Client: The target is an excisionase family DNA binding domain from Eubacteriales: MAGIPRMRTIQQCAAYFKEQDPGTSVGEWCIRQMVNQGEIPVVRSGRKILVNLDTLIEYLSGEETEVGKHDNECTAEMGNN

The starting minibinder is: SMRELLERKFKRVMGKYANLIERALEDVFNNPGGYIKTMDRLYKLSTRILEKNGMEEREDELEEVMNEIQKYMKSLQ

In silico complex, binder last:
């Protein structure tokens, strides 16, 4: 009953988004960049990176920008161009 | 040129499978307004090829080159 976190690999997170939205711009490399820039917390298990899927969803939903289907950068203002 | 250097580095990581990703790699450089999406496709294709052929240890090098390519593409903006 205590919430068990949905820990997923980056590949699994990207697949989840693609299943929900076939036109998504949120792919594996995009999520990898969020991790590399410290934008979302992760758990490292050897070479694998595990992401709390619910935290990732909240992060994407909590910004001013929803997950942008036409936006090439999933972290929208990355680098502010 | 920096593009030619980065393309050679990427192809070196892929080894004998470089021809399988050559077009995806070119697409990154040829789409400055959409390079994140083309990088996403390149990364997915490349990691699947490496994993299928037991070359997972090269994925760290792949990510290093991908980061260099992305930095270069951002510098062109």
């Amino acid at each position: 009953m205590a919430g068990i976190p949905r820990m997923r690999t980056i590949q699994q997170c990207a697949a989840y988004f693609k299943e929900q939205d076939p036109g998504t711009s949120v792919g594996e490399w995009c999520i990898r960049q969020m991790v590399n820039q410290g934008e979302i917390p992760v758990v490292r298990s050897g070479r694998k990176i595990l992401v709390n899927l619910d935290t990732l969803i909240e992060y994407l939903s909590g910004e001013e920008t929803e997950v942008g289907k036409h936006d090439n950068e999933c972290t929208a203002e990355m680098g502010n161009n | 040129s920096m593009r030619e250097l980065l393309e050679r580095k990427f192809k070196r990581v892929m080894g004998k499978y470089a021809n399988l990703i050559e077009r995806a790699l070119e697409d990154v450089f040829n789409n400055p307004g959409g390079y994140i999406k083309t990088m996403d496709r390149l990364y997915k294709l490349s990691t699947r090829i490496l994993e299928k052929n037991g070359m997972e240890e090269r994925e760290d090098e792949l990510e290093e080159v991908m980061n260099e390519i992305q930095k270069y593409m951002k510098s062109l903006q």

Consultant: All structures and binding changes here are predictions, not measurements.

Client: Is the binder substitution p.Arg48Lys stronger, weaker or no change?

Consultant: Predicted weaker, so the start remains our baseline. Binder Arg48, in helix 3, rests against target Gln11 and forms a salt bridge with target Glu28. Lysine keeps the charge but holds neither contact, suggesting that arginine's reach and broad guanidinium group matter.

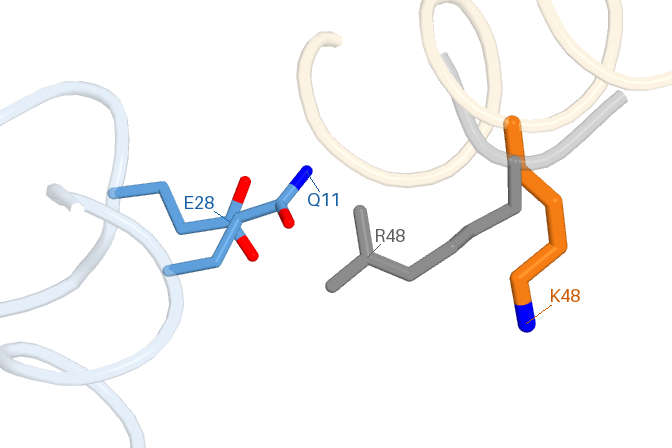
Binder p.Arg48Lys, with the old side chain gray, the new one orange, and target Gln11 and Glu28 blue. Dashes in these pictures mark polar contacts in a single prediction; the text counts only contacts that most of the models share.

Client: What's the verdict on p.Glu63Phe?

Consultant: Very favourable: predicted binding improves greatly, making this the baseline. In helix 4, glutamate pairs with target Arg32. Phenylalanine gives up that salt bridge but lies against target Trp29, Arg32, Gln33 and Asn36, and this broader packing probably outweighs the loss. Binder Tyr43, Gln70 and Lys74 also gain contacts.

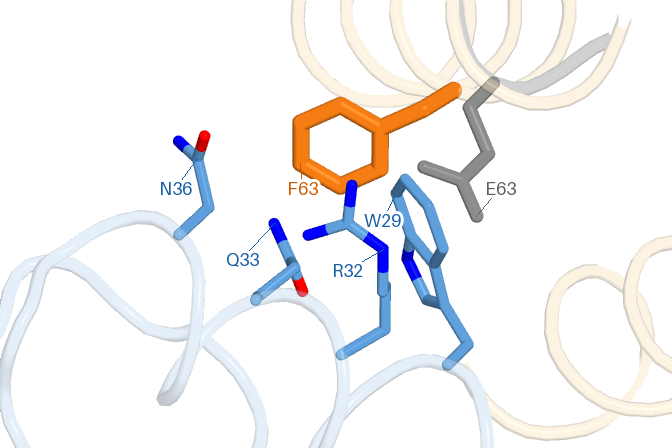
Binder p.Glu63Phe with target Trp29, Arg32, Gln33 and Asn36.

Client: Does p.Glu59Asp compromise binding relative to the baseline?

Consultant: No, it's predicted to match, and the baseline stays. Neither acid at this helix 4 position keeps contact with the target.

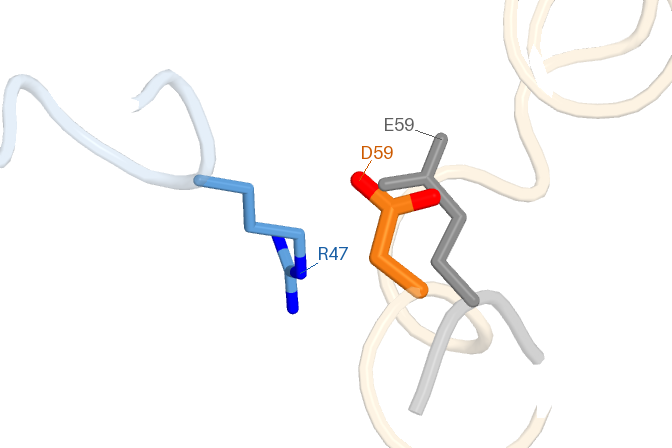
Binder p.Glu59Asp with target Arg47.

Client: Sort p.Gln70Trp: stronger, weaker or no change?

Consultant: No predicted change, so glutamine stays. It touches target Trp29 and hydrogen-bonds to both that residue and target Gln33. Tryptophan instead packs against target Trp29 and Cys74, while binder Asn67 picks up a hydrogen bond to target Gln33, plausibly an even trade.

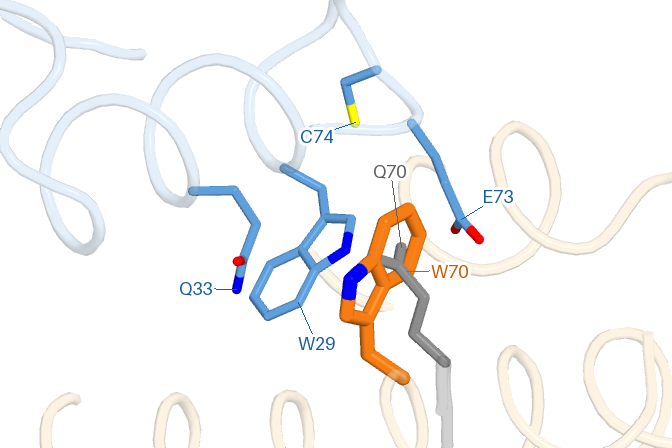
Binder p.Gln70Trp with target Trp29, Gln33 and Cys74.

Client: How do you judge p.Arg48Met with p.Lys74Arg?

Consultant: Very unfavourable, with much weaker predicted binding, so neither is kept. Binder Arg48 forms a salt bridge with target Glu28, as binder Lys74 does with target Glu73. Neither replacement holds a contact, and this candidate cannot separate their costs.

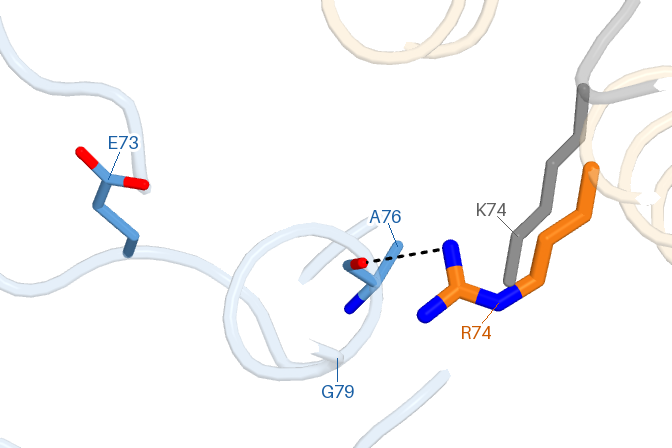
Binder p.Lys74Arg with target Glu73, Ala76 and Gly79.

Client: Does p.Lys44Val compromise binding?

Consultant: No, it's a predicted improvement and joins the baseline. Both side chains lean on target Glu28 from helix 3, and binder Asp40 now also packs against target Trp29. Compact valine may let the helix settle more snugly, though its own contacts don't explain the gain.

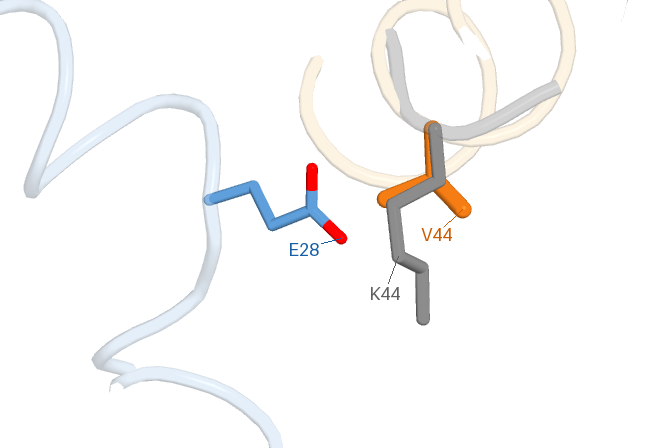
Binder p.Lys44Val with target Glu28.

Client: Is p.Tyr43Arg with p.Lys74Asn stronger, weaker or unchanged?

Consultant: Far weaker in prediction, and both are dropped. In the baseline, binder Tyr43 sits against target Glu28, Trp29 and Arg32, while binder Lys74 touches target Glu73. The candidate cannot be placed reliably, so its contacts are unknown. Replacing a ring with a positive charge beside target Arg32 may hurt, but neither substitution is isolated.

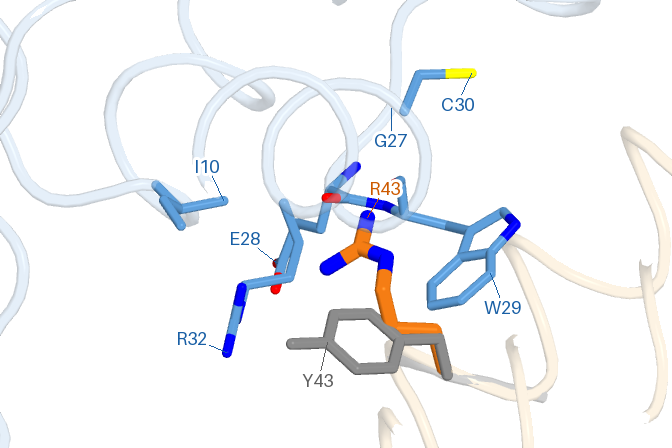
Binder p.Tyr43Arg, overlaid on the baseline pose, with target Glu28, Trp29 and Arg32.

Client: What's the verdict on p.Asp40Tyr?

Consultant: Unfavourable, with far weaker modelled binding, so aspartate stays. From helix 3, it nestles against target Gly27 and Trp29 and hydrogen-bonds to the backbone of target Glu28 and Trp29. Tyrosine yields no dependable binding arrangement, probably because its ring is too bulky for that close approach.

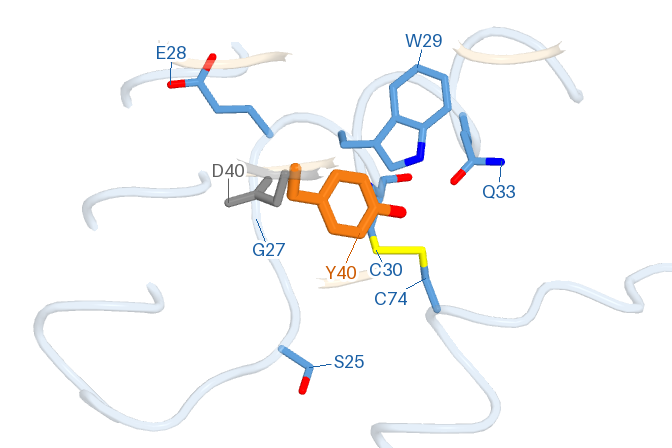
Binder p.Asp40Tyr, overlaid on the baseline pose, with target Gly27, Glu28 and Trp29.

Client: Does p.Met39Ile with p.Glu57Asp weaken binding?

Consultant: No, computed binding is level, and neither carries forward. Isoleucine meets target Trp29 as methionine does, and either acid at binder position 57 only grazes target Arg47.

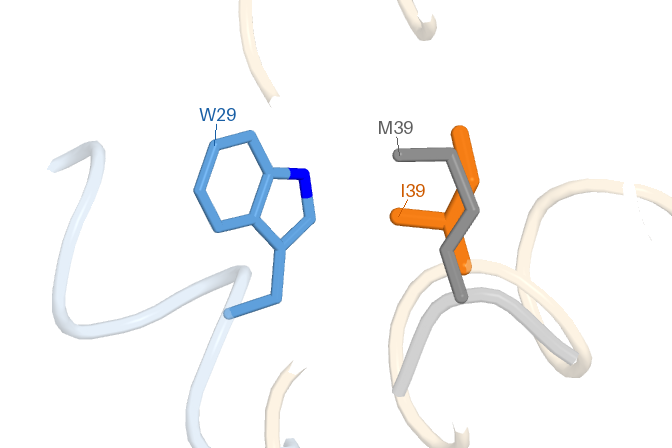
Binder p.Met39Ile with target Trp29.

Client: Where does p.Tyr43Phe fall: stronger, weaker or no change?

Consultant: No change is predicted, and tyrosine stays. Both rings pack against target Glu28, Trp29 and Arg32, which suggests that the ring does the work and the hydroxyl is dispensable.

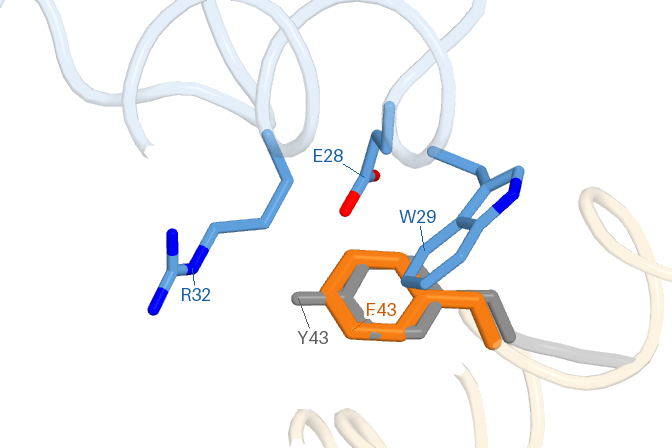
Binder p.Tyr43Phe with target Glu28, Trp29 and Arg32.

Client: Your verdict on p.Asp40Lys?

Consultant: Unfavourable: predicted binding falls sharply, so it is dropped. Lysine still touches target Trp29 but loses aspartate's backbone hydrogen bonds. The binder shifts, and its Gln70 and Lys74 lose hold of target Trp29 and Glu73, respectively. Backbone NH groups at the start of a target helix likely need an acceptor, which lysine's side chain lacks.

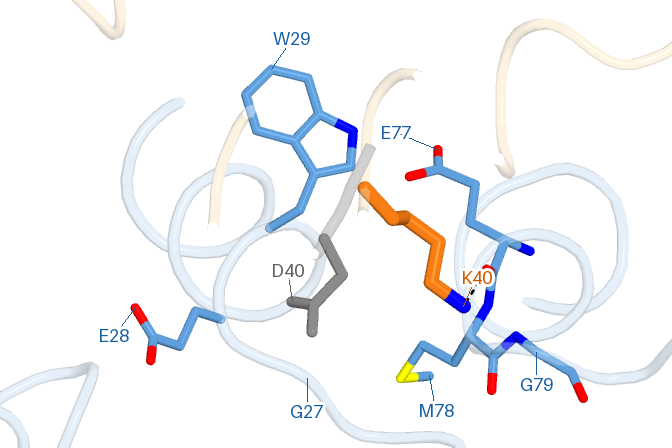
Binder p.Asp40Lys with target Gly27, Glu28 and Trp29.

Client: Does p.Arg48Asn compromise binding?

Consultant: Yes, it's predicted to, so arginine stays. The salt bridge to target Glu28 disappears, leaving only a faint touch on target Gln11. Short, neutral asparagine apparently supplies neither the reach nor the charge.

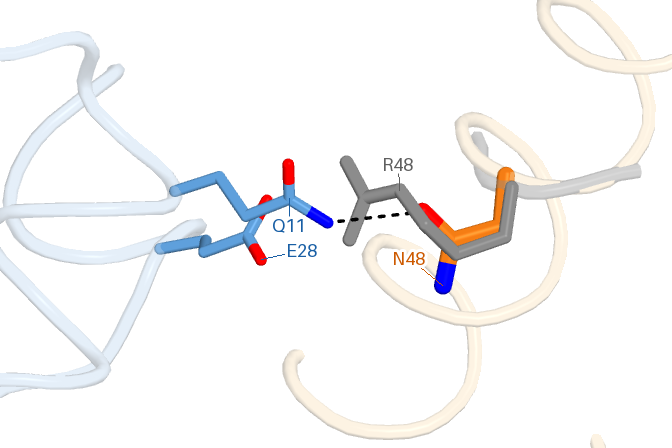
Binder p.Arg48Asn with target Gln11 and Glu28.

Client: Stronger, weaker or no change for p.Phe63Leu?

Consultant: Predicted weaker, so phenylalanine stays. In the baseline its ring spans target Trp29, Arg32 and Asn36, whereas leucine reaches only target Arg32. Hydrophobicity alone seems insufficient without the broad, flat surface.

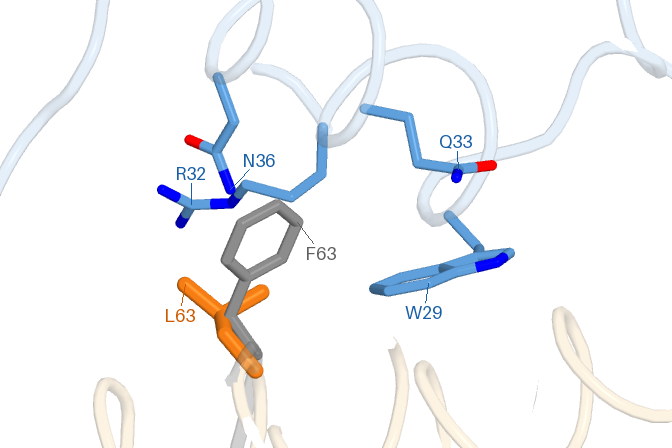
Binder p.Phe63Leu with target Trp29, Arg32, Gln33 and Asn36.

Client: What's the verdict on p.Ile36Tyr?

Consultant: Neutral: expected binding is about the same, and the baseline stands. Isoleucine, in helix 3, rests on target Glu73 and Glu77, while tyrosine merely brushes target Asn72 and Glu73. Binder Lys74 also leaves target Glu73, so this patch probably contributes little.

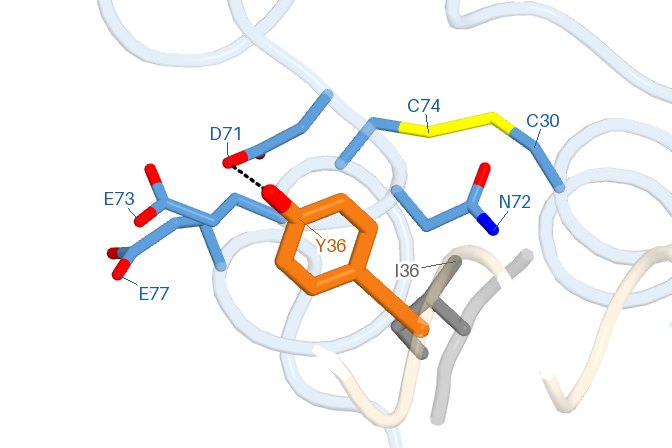
Binder p.Ile36Tyr with target Asn72, Glu73 and Glu77.

Client: Does p.Tyr35Leu with p.Asn67Met compromise binding?

Consultant: No, predicted binding improves, and both enter the baseline. Binder Tyr35 scarcely reaches target Glu73, and leucine makes no lasting contact. In helix 4, binder Asn67 only skims target Trp29, Gln33 and Asn36, whereas methionine packs against the first two. That longer, nonpolar side chain is a plausible cause, but the credit belongs to the pair.

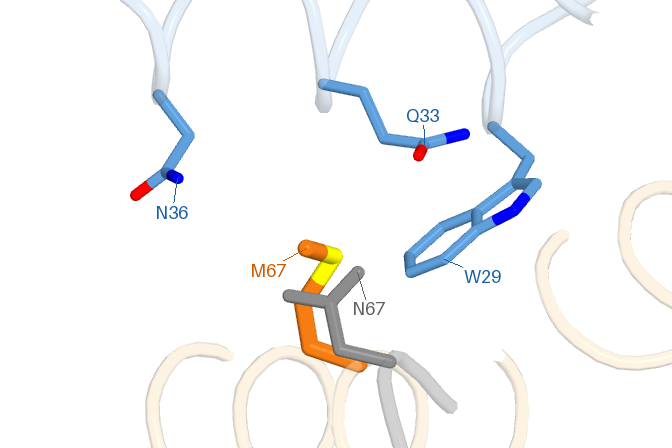
Binder p.Asn67Met with target Trp29, Gln33 and Asn36.

Client: Sort p.Leu35Met with p.Asp40Asn: stronger, weaker or no change?

Consultant: No predicted change, and neither is kept. Methionine adds only a glancing contact with target Asn81. Asparagine preserves aspartate's packing and its hydrogen bonds to the backbone of target Glu28 and Trp29, suggesting that a small acceptor matters more than negative charge.

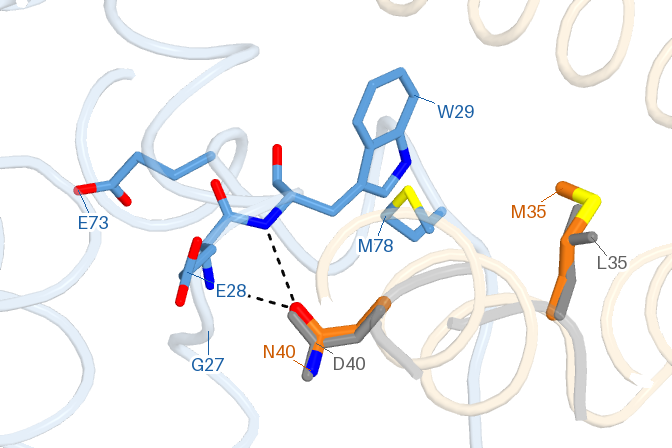
Binder p.Asp40Asn and p.Leu35Met with target Gly27, Glu28, Trp29 and Glu73.

Client: How do you judge p.Met39Ile alone?

Consultant: Neutral, with modelled binding about level, so methionine stays. Both side chains lie against target Trp29, which seems to accept either hydrophobic shape here.

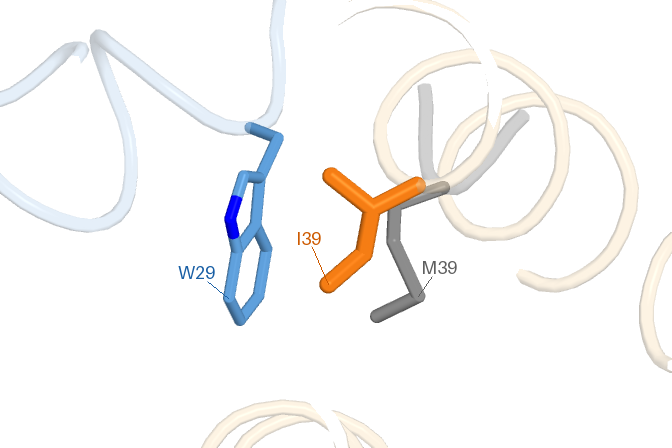
Binder p.Met39Ile beside target Trp29.

Client: Which candidate ranks best overall?

Consultant: The one carrying p.Tyr35Leu, p.Lys44Val, p.Glu63Phe and p.Asn67Met. It is predicted to bind far better than the start, with a confidently modelled interface.

Its sequence is: SMRELLERKFKRVMGKYANLIERALEDVFNNPGGLIKTMDRLYVLSTRILEKNGMEEREDELFEVMMEIQKYMKSLQ

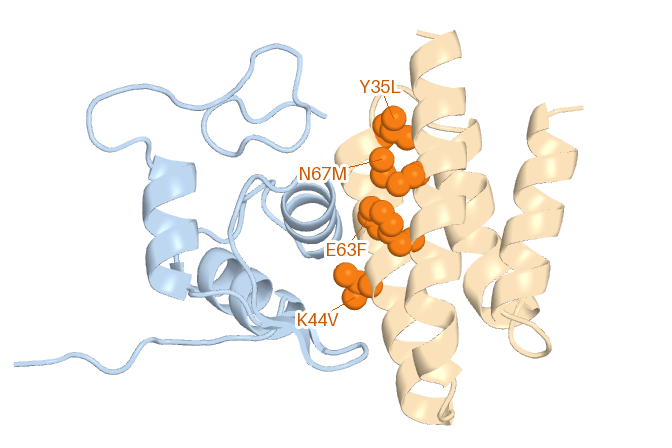
The final complex, with the target pale blue, the binder pale orange and side chains that differ from the start as orange spheres.

Client: What does this target want from a binder?

Consultant: The predictions favour surrounding target Trp29 from two binder helices. On helix 3, they favour a small hydrogen-bond acceptor at 40, aspartate or asparagine, and an aromatic ring at 43. Methionine or isoleucine serves at 39, while valine at 44 and arginine at 48 meet target Glu28.

On helix 4, they favour phenylalanine at 63 and methionine at 67, the latter introduced together with leucine at 35. Binder Met66 and Gln70 complete the packing around target Trp29, and binder Asp60 pairs with target Arg32. Binder positions 36, 59 and 70 tolerate the substitutions tried.

The predictions argue against bulky or positive side chains at binder position 40, giving up the ring at 63, and replacing binder Arg48, even with lysine.